Scientist: What kind of surface does this binder cover? The target is the tail terminator protein from Caudoviricetes, the tailed phages, and the binder is an 82-residue minibinder.
Target sequence: MSDPYAELVSYLHEAGQVVYTELPHDAPLHRLPCIDLQPAGPDVRLGGLNALGGDLVSIDVDLYVPVAYWQAGKAAEHARALRHHLSRFRIQSMCVVDVTRPKKLPDRNEHIRRLGMTATLAVMA
Starting binder: GTTVVVFIPGKTIAILIKQGKEYNAFPEEVKDPKKVTITVKDKDHTFKIEIKDGKIKATDLNSGSSEEDPLDDKPHPFHLKN

This is the structural model for those sequences.
């Protein structure tokens, strides 16, 4: 059974990204830029595809960067490239069907800036 | 815009259509998944999926928007304009 998180981690790693599905408690400040993948809500079973095991899976894709990276305009450029790269993801059992426009998200750490987007995948069992 | 995704796991072709915020799914049983035309109605639009000559094409018949890609064993996403 294909795991969309594992598949996206592999895909993003192949593109040279530092990717987590659980941010290390003590490590985020040493490994920026990095990407965190989290569930964006419950999976949605596709009506009429029950026998095929089809689901929509929404994944929040958060880009964490240092303030200097942000101030240099590199975060916006990185997020745009990331959105494009995600939109091209296709394997036999799943593909990305939508990626939202990156938005600035708040972060309590004054040394960190975040850009978030949500990828929706169509996944067949 | 409208998103259409076509899955071809075998002789069942699953067509997923997003207009607005919701996706609707349309399974179609076919004799030959490499040579077929399928028409599905979703809301007030009619969509045509054509698979032939190693290519797959999705058309919104109401807007005239269409996209065509080489046929392979992966899901085929199309982003049609309305």
């Amino acid at each position: 059974m294909s795991d969309p998180y594992a598949e996206l981690v592999s895909y993003l790693h192949e593109a040279g990204q530092v990717v987590y599905t659980e941010l290390p408690h003590d490590a985020p400040l040493h490994r920026l830029p990095c990407i965190d993948l989290q569930p964006a809500g419950p999976d949605v079973r596709l009506g009429g595809l029950n026998a095929l095991g089809g689901d929509l899976v929404s994944i929040d894709v958060d880009l964490y960067v240092p303030v200097a990276y942000w101030q240099a305009g590199k975060a916006a450029e990185h997020a745009r490239a990331l959105r494009h790269h995600l939109s091209r993801f296709r394997i036999q059992s799943m593909c990305v069907v939508d990626v939202t426009r990156p938005k600035k998200l708040p972060d309590r750490n004054e040394h960190i800036r975040r850009l978030g987007m949500t990828a929706t995948l169509a996944v067949m069992a | 815009g409208t998103t259409v995704v076509v899955f071809i796991p075998g002789k069942t072709i699953a067509i997923l259509i997003k207009q607005g915020k919701e996706y609707n799914a349309f399974p179609e049983e076919v004799k030959d998944p490499k040579k077929v035309t399928i028409t599905v109605k979703d809301k007030d639009h009619t969509f045509k999926i054509e698979i032939k000559d190693g290519k797959i094409k999705a058309t919104d018949l109401n807007s005239g928007s269409s996209e065509e890609d080489p046929l392979d064993d992966k899901p085929h996403p199309f982003h049609l304009k309305n």

Colleague: Mostly a greasy one. On the target's strands it offers Leu56, Met94, Cys95, Val96, Val97, Ala122 and Met124, with Asp98 and Thr120 at hand. Two loops flank them: Leu46 to Gly53, rich in glycine, and Arg90 to Ser93, which brings a positive charge. The structures here are computed, and the binding effects, however plausible, are predictions and not measurements.

Scientist: The starting binder is our first template. Take p.Phe7Leu on strand 1 with p.Pro75Lys in a loop. Does this pair of changes favour binding or disfavour it?

Colleague: It strongly disfavours it, by prediction, so the template stays. In the template, Phe7 lies against the target's Ala122 and Met124. Pro75 touches Gln92, Met94 and Cys95, and its backbone hydrogen-bonds to Arg90. The new side chains can't be placed reliably. One likely problem is that Lys75 brings positive charge towards Arg90, but the pair doesn't separate the two changes.

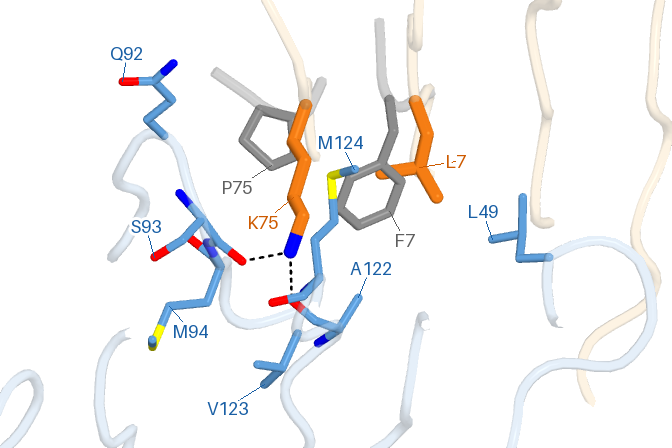
Close-up of p.Pro75Lys and p.Phe7Leu, with the old side chains gray, the new ones orange and the target's residues, including Gln92, Met94, Ala122 and Met124, blue. Each close-up shows one of several predicted models, with close polar atoms joined by dashes; a bond that most other predictions lack is treated as absent in the text.

Scientist: Next, p.Pro27Glu on strand 3, by itself. Would that mutant bind the target less well than the template?

Colleague: No, it is predicted to bind better, and it becomes the new template. Pro27 only rests on the target's Gly48. The Glu27 side chain reaches Leu49, Asn50 and Ala51, and hydrogen-bonds to the backbone of Asn50, Ala51 and Leu52. Proline's side chain can't form such bonds, which probably accounts for the gain.

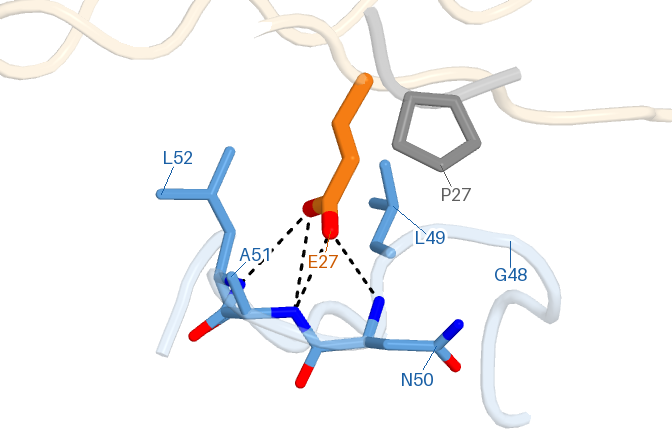
Close-up of p.Pro27Glu beside the target's Gly48, Leu49, Asn50, Ala51 and Leu52.

Scientist: Now p.Lys74Arg, in the loop near the target's Arg90. If we swap it in, does the binder hold onto the target any differently?

Colleague: Not really; the predicted hold is about the same, and the template stays. Lysine and arginine both lie against the target's Arg90 and Ile91, and both put a positive charge near Arg90. Since the charge is unchanged, a neutral result seems reasonable.

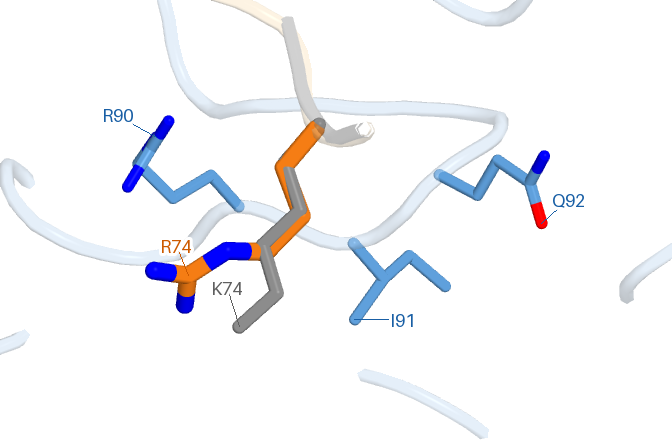
Close-up of p.Lys74Arg beside the target's Arg90, Ile91 and Gln92.

Scientist: Then p.Lys18Pro on strand 2 together with p.Asp72Arg in the loop. Does that double mutant have better affinity than the template?

Colleague: No, much poorer affinity is predicted, and the template stays. Asp72 forms a salt bridge with the target's Arg90; Arg72 sets like charge against like, which probably hurts. The binder's Asp69 picks up a salt bridge to Arg90, evidently without making up the loss. Lys18 had only a marginal contact with the target's Asp98, and Pro18 has none. Still, the changes were made together, so the blame can't be assigned.

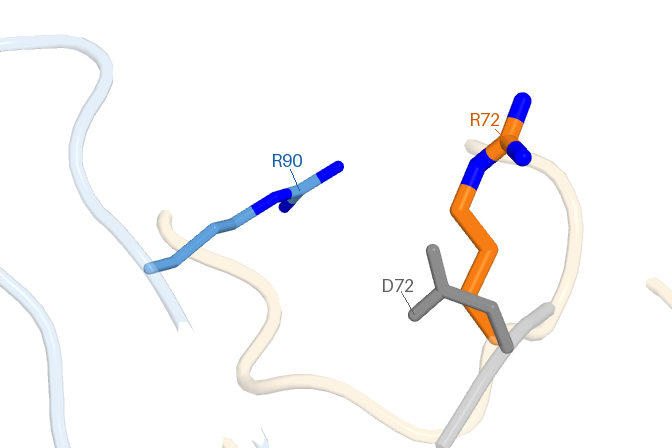
Close-up of p.Asp72Arg beside the target's Arg90.

Scientist: What about p.Pro9Leu, in a loop, with p.Tyr23Arg on strand 3? Is that mutant a weaker or stronger partner for the target?

Colleague: Much weaker, according to the predictions, so the template holds. Pro9 covers the target's Leu52, while Tyr23 lies against Leu56 and Val97. Neither replacement can be placed with any certainty. A charged arginine probably suits the greasy spot under Tyr23 less well than an aromatic ring, though Pro9 changed too.

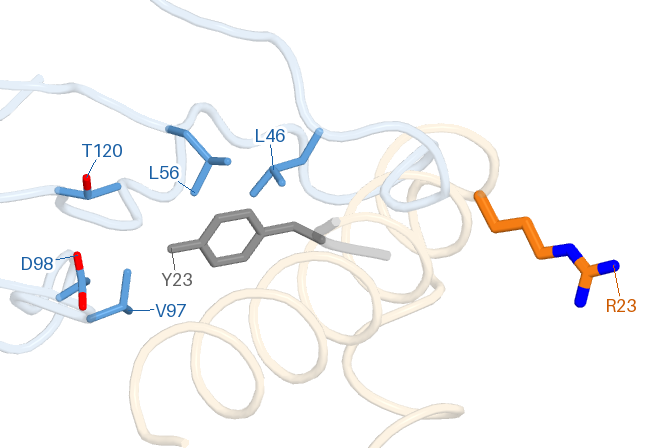
Close-up of p.Tyr23Arg, the mutant laid onto the earlier design's pose, beside the target's Leu46, Leu56, Val97, Asp98 and Thr120.

Scientist: Try p.Thr3Ile on strand 1 and p.Glu28Val on strand 3. Do they favour binding or disfavour it?

Colleague: They favour it, by prediction, and both go into the new template. Thr3 just grazes the target's Val97, whereas Ile3 sits firmly against it. Residue 28 has no steady contact with the target before or after. A greasier side chain facing a valine is a plausible reason for the gain, but the pair doesn't prove that residue 3 earned it.

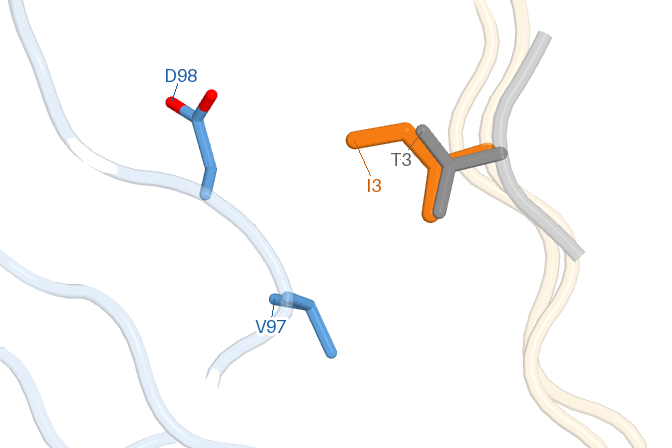
Close-up of p.Thr3Ile beside the target's Val97 and Asp98.

Scientist: Pro9Leu comes up again, this time with a change at the new glutamate: p.Pro9Leu plus p.Glu27Thr. Would this mutant bind less well than the template?

Colleague: Yes, far less well, the model predicts, and the template stays. Leu9 still covers the target's Leu52. Thr27, however, just skims Leu52 and loses every hydrogen bond that Glu27 made to the loop backbone. Threonine is shorter, so it probably can't reach as far. Ile3 gains contact with the target's Asp98, and His79 a hydrogen bond to the backbone of Val97, but these don't rescue the predicted binding.

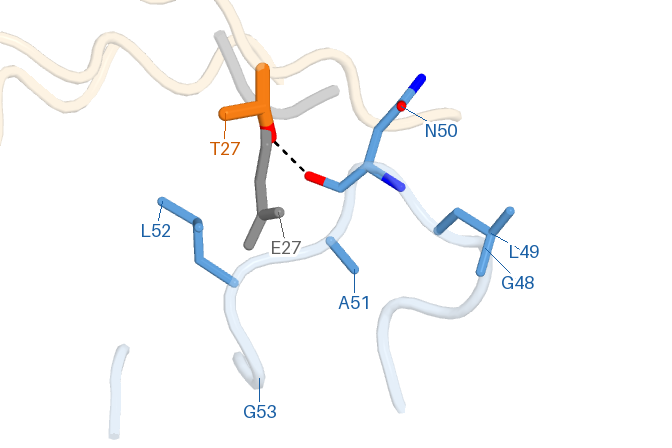
Close-up of p.Glu27Thr beside the target's loop from Gly48 to Gly53.

Scientist: And p.Pro9Lys with p.Glu27Val? Does the binder hold on any differently?

Colleague: Yes, it is expected to lose much of its hold, so the template is kept. Lys9 gives up the contact with the target's Leu52. Val27 touches only Gly48, and its side chain has no polar group to bond with the loop backbone, a likely part of the loss. Tyr23 also comes away from Val97. Small gains by Ile3 at Asp98 and Ala14 at Leu52 don't offset this.

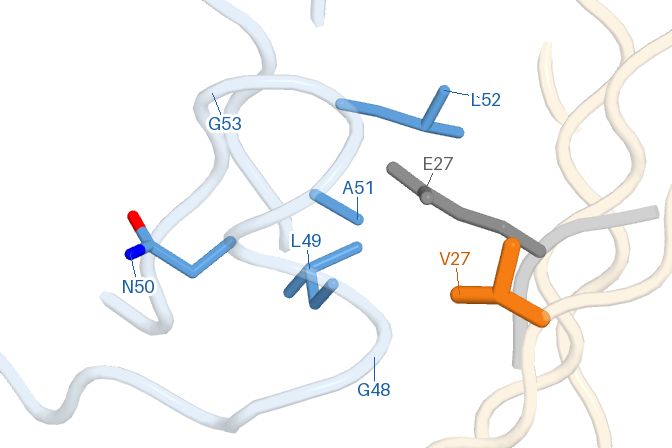
Close-up of p.Glu27Val beside the target's loop from Gly48 to Gly53.

Scientist: Let's revisit residue 74, now with a change on strand 8: p.Lys74Arg and p.Pro77Ile. Does the pair give better affinity than the template?

Colleague: Yes, better affinity is predicted, and both changes are carried forward. Arg74 touches the same target residues as Lys74, Arg90 and Ile91. Pro77 only brushed Arg90, while Ile77 lies against Cys95. Elsewhere, Phe7 now reaches Ser93 and Met94, and Pro75 trades Met94 for Arg90. As p.Lys74Arg alone made little difference on an earlier template, the greasy Ile77 is the likelier source of the gain, though it isn't tested alone.

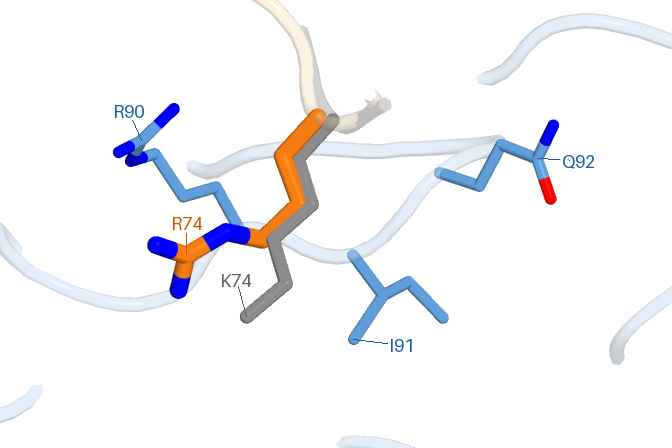
Close-up of p.Lys74Arg beside the target's Arg90, Ile91 and Gln92.

Scientist: What if residue 27 goes back to proline, p.Glu27Pro, along with p.Arg74Asn? Weaker or stronger partner?

Colleague: Much weaker, it appears from the predictions, and the template stands. Pro27 has no steady contact with the target, so all of Glu27's hydrogen bonds to the loop go, which is probably costly. Asn74 does keep Arg90 and Ile91 covered and adds a side-chain hydrogen bond to the backbone of Gln92. Meanwhile, Phe7 loses Ser93, Pro9 loses Leu52, and Pro75 no longer rests on Arg90.

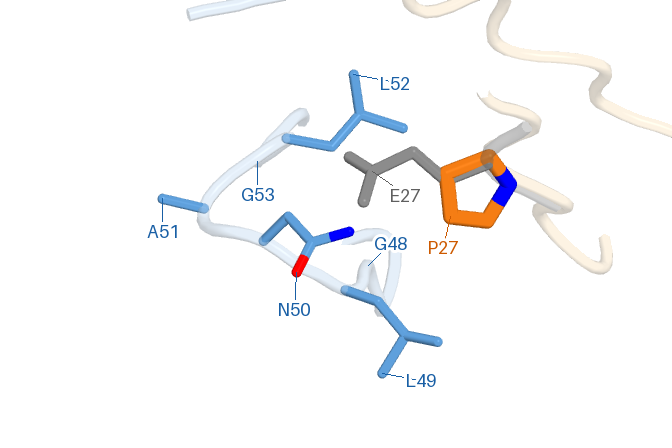
Close-up of p.Glu27Pro beside the target's loop from Gly48 to Gly53.

Scientist: Consider p.Phe7Ile on strand 1 with p.Arg74Ile in the loop. Do these changes favour binding?

Colleague: No, they are predicted to disfavour it, so the template remains. Phe7 spans the target's Ser93, Met94, Cys95, Ala122 and Met124; Ile7 touches only Met124. Its smaller side chain probably covers too little of that surface. Ile74 still lies against Arg90 and Ile91, but the salt bridge between the binder's Asp72 and the target's Arg90 is gone. Either change could contribute.

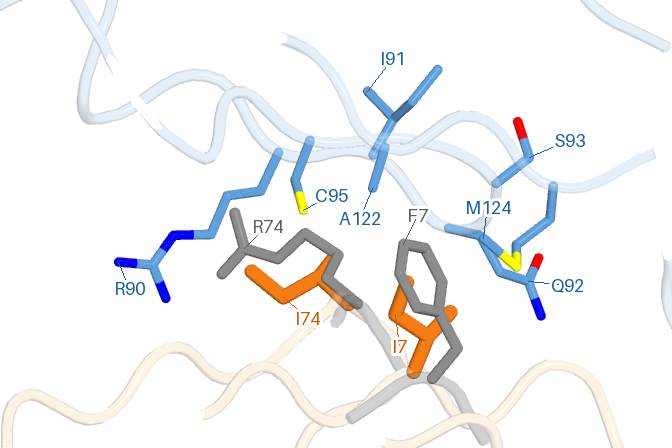
Close-up of p.Phe7Ile and p.Arg74Ile beside target residues including Arg90, Ile91, Cys95, Ala122 and Met124.

Scientist: Ala25 on strand 3 is small. Would p.Ala25Phe, combined with p.Asp72Gln, bind less well than the template?

Colleague: Yes, much less well by prediction, and the template doesn't change. Ala25 rests on the target's Leu49, while Phe25 spreads across Leu46, Gly47, Gly53 and Met124. That extra coverage doesn't bring better predicted binding. Gln72 has no charge to pair with Arg90, so the salt bridge disappears, a probable cost. Glu27 also loses its contact with Leu49 and its bond to Asn50, and Val5 leaves Val97. The two changes can't be told apart.

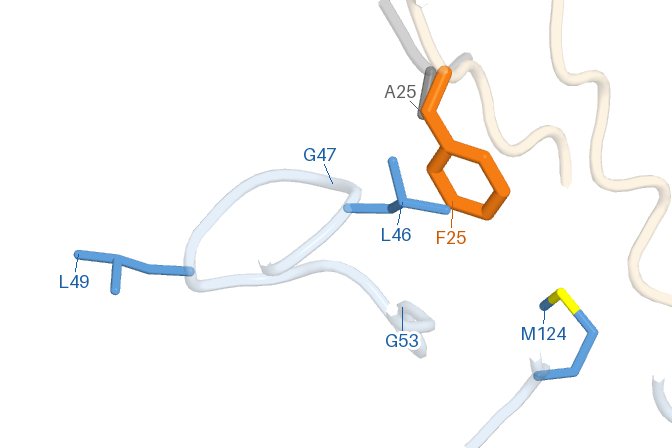
Close-up of p.Ala25Phe beside the target's Leu46, Gly47, Leu49, Gly53 and Met124.

Scientist: Now p.Pro9Phe, finally a change at residue 9 by itself. Does the binder hold on any differently?

Colleague: Not noticeably; the predicted hold is about the same, and the template stays. Phe9 keeps the target's Leu52 and adds Gln92, Ser93 and Met124, while Leu16 gains Met124. Val5, on the other hand, loses Val97. The contacts don't really explain why so much added coverage brings no advantage.

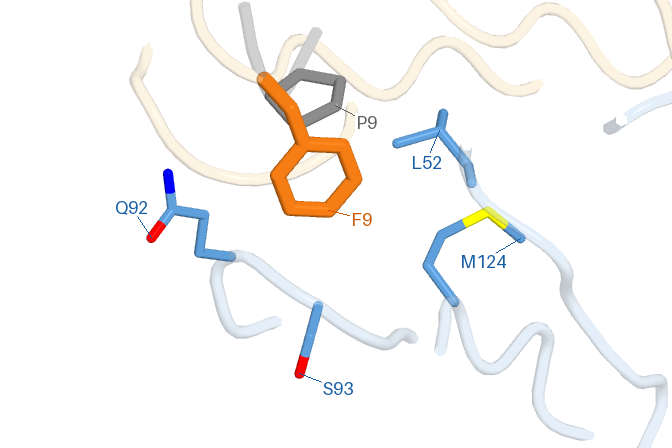
Close-up of p.Pro9Phe beside the target's Leu52, Gln92, Ser93 and Met124.

Scientist: And a lone change at residue 75, p.Pro75His? Better affinity than the template?

Colleague: No, much poorer affinity is predicted, so the template is unchanged. Pro75 touches Arg90, Gln92 and Cys95, and its backbone bonds to Arg90. His75 keeps Arg90 and Cys95 but loses Gln92 and that backbone bond, gaining a side-chain bond to the backbone of Ile91. Phe7 also loses Ser93 and Met94, and Arg74 loses Arg90. Histidine is bulkier and more polar, which may be why it fits poorly here.

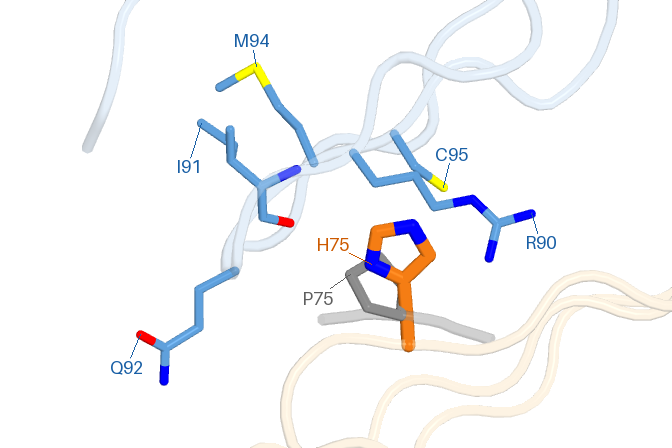
Close-up of p.Pro75His beside the target's Arg90, Ile91, Gln92, Met94 and Cys95.

Scientist: Back to strand 1 with p.Phe7Leu, now joined by p.Leu16Met on strand 2. Weaker or stronger?

Colleague: Much weaker, the predictions say, and the template stays. Leu7 has no steady contact with the target, so everything Phe7 covered is given up; the missing aromatic bulk probably matters. Met16 moves from the target's Leu46 to Val97. Thr2, Val4 and Val6 find new contacts, but Val5, Pro9 and Thr12 lose theirs. The separate effects remain unknown.

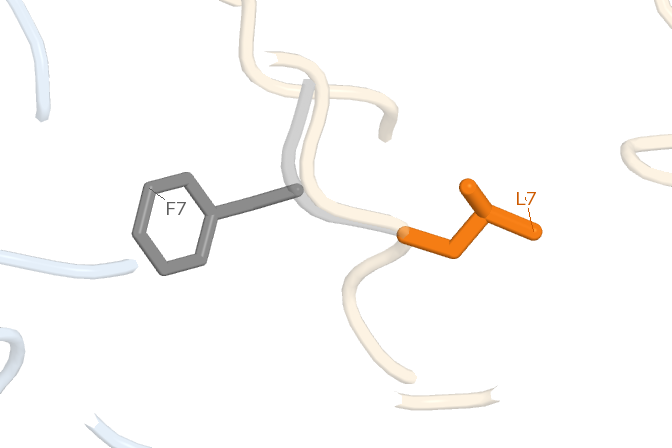
Close-up of p.Phe7Leu, the old binder laid onto the new pose, with no target residue close enough to be drawn.

Scientist: Residue 16 alone, then: p.Leu16Phe. Does it favour binding or disfavour it?

Colleague: It is predicted to disfavour it strongly, and we keep the template. Phe16 still touches the target's Leu46 and even adds Ala122. But Val5 loses Val97, Glu27 loses Leu49, and Asp72 loses its salt bridge with Arg90. The larger ring probably doesn't fit without disturbing its neighbours.

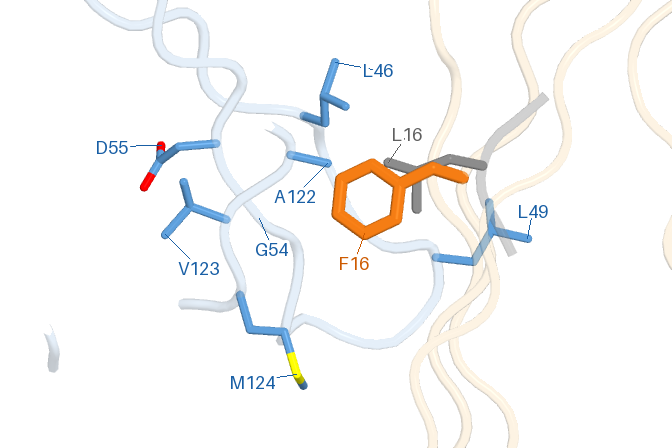
Close-up of p.Leu16Phe beside target residues including Leu46, Leu49, Ala122 and Met124.

Scientist: What about the mildest swap at residue 27, p.Glu27Gln? Would that mutant bind less well?

Colleague: Yes, less well by prediction, though the drop isn't among the largest. The template stays. Gln27 keeps its contact with the target's Leu49 and the hydrogen bond to the backbone of Asn50, but loses those to Ala51 and Leu52. The two side chains are close in size, so glutamate's negative charge probably helps here.

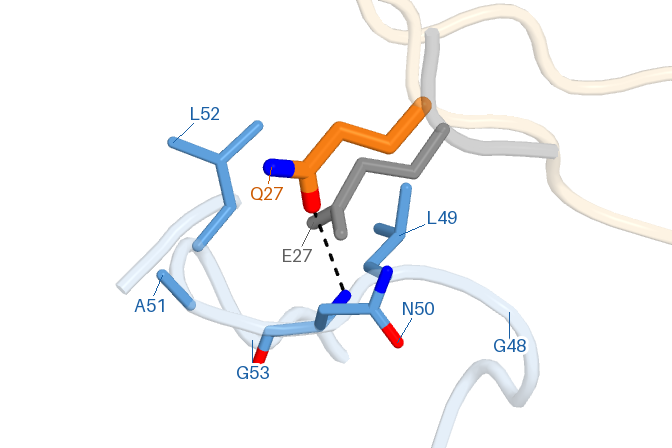
Close-up of p.Glu27Gln beside the target's loop from Gly48 to Gly53.

Scientist: Next, p.Asp72Asn and p.Pro75Met, both in the loop near Arg90. Does the binder hold on any differently?

Colleague: Yes, it is expected to lose its hold badly, and the template stays. Asn72 is neutral and makes no steady contact, so the salt bridge with the target's Arg90 is lost, a likely penalty. Met75 keeps the backbone bond to Arg90 and covers Ser93, Met94, Cys95 and Met124. Yet the whole binder shifts, with Val5 leaving Val97 and Phe7 leaving Ser93 and Met94. Which change causes that isn't clear.

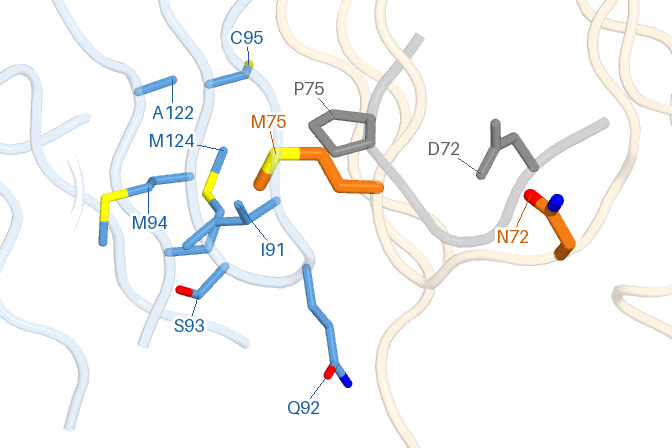
Close-up of p.Pro75Met and p.Asp72Asn beside target residues including Ile91, Gln92, Met94, Cys95 and Met124.

Scientist: And p.Leu16Ile on strand 2 with p.His45Arg on strand 5? Does this pair give better affinity?

Colleague: Yes, better affinity is predicted, and both changes enter the template. Ile16 touches the target's Leu46 just as Leu16 did, and residue 45 has no steady contact either way. Ile3 regains Val97, and Lys18 now lies against Asp98. Those opposite charges may help, but the contacts don't show how the two changes would bring this about.

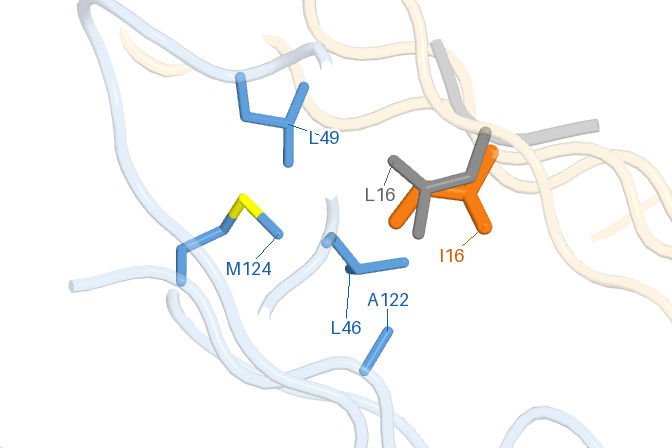
Close-up of p.Leu16Ile beside the target's Leu46, Leu49, Ala122 and Met124.

Scientist: So where does the template end up?

Colleague: That last mutant is the best overall, predicted to bind far better than the starting binder. It carries p.Thr3Ile, p.Leu16Ile, p.Pro27Glu, p.Glu28Val, p.His45Arg, p.Lys74Arg and p.Pro77Ile.
Final binder: GTIVVVFIPGKTIAIIIKQGKEYNAFEVEVKDPKKVTITVKDKDRTFKIEIKDGKIKATDLNSGSSEEDPLDDRPHIFHLKN

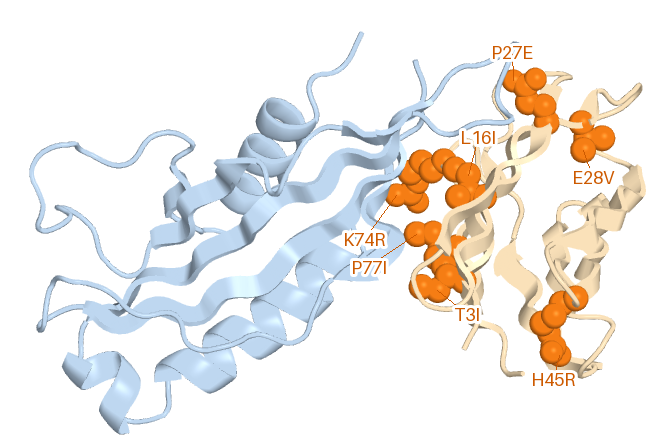
The whole final complex, with the target pale blue, the binder pale orange and the side chains that differ from the start shown as orange spheres.

Scientist: What does this target want from a binder, then?

Colleague: The predictions favour glutamate at residue 27 most clearly. It bonds to the backbone of the target's Asn50 to Leu52 loop, and proline, glutamine, threonine and valine all do worse, the last two only in pairs. Near Arg90, they favour a negative charge at residue 72 and proline at 75. Every replacement at 72 came in a losing pair, but p.Pro75His loses by itself.

Scientist: And the greasy part?

Colleague: Keep a large aromatic at residue 7, over Cys95, Ala122 and Met124; leucine and isoleucine both lose there, though always with a partner change. Tyr23 looks worth keeping over Leu56 and Val97, on thinner evidence. Isoleucine at 3 and 77 comes with gains, again in pairs. At 16, isoleucine looks good but phenylalanine doesn't, so more bulk isn't automatically better. Residue 9 accepts phenylalanine without benefit, and 74 takes lysine or arginine equally well. What to avoid is giving up the bonds to the loop backbone, losing the negative partner for Arg90, or adding bulk that costs contacts elsewhere.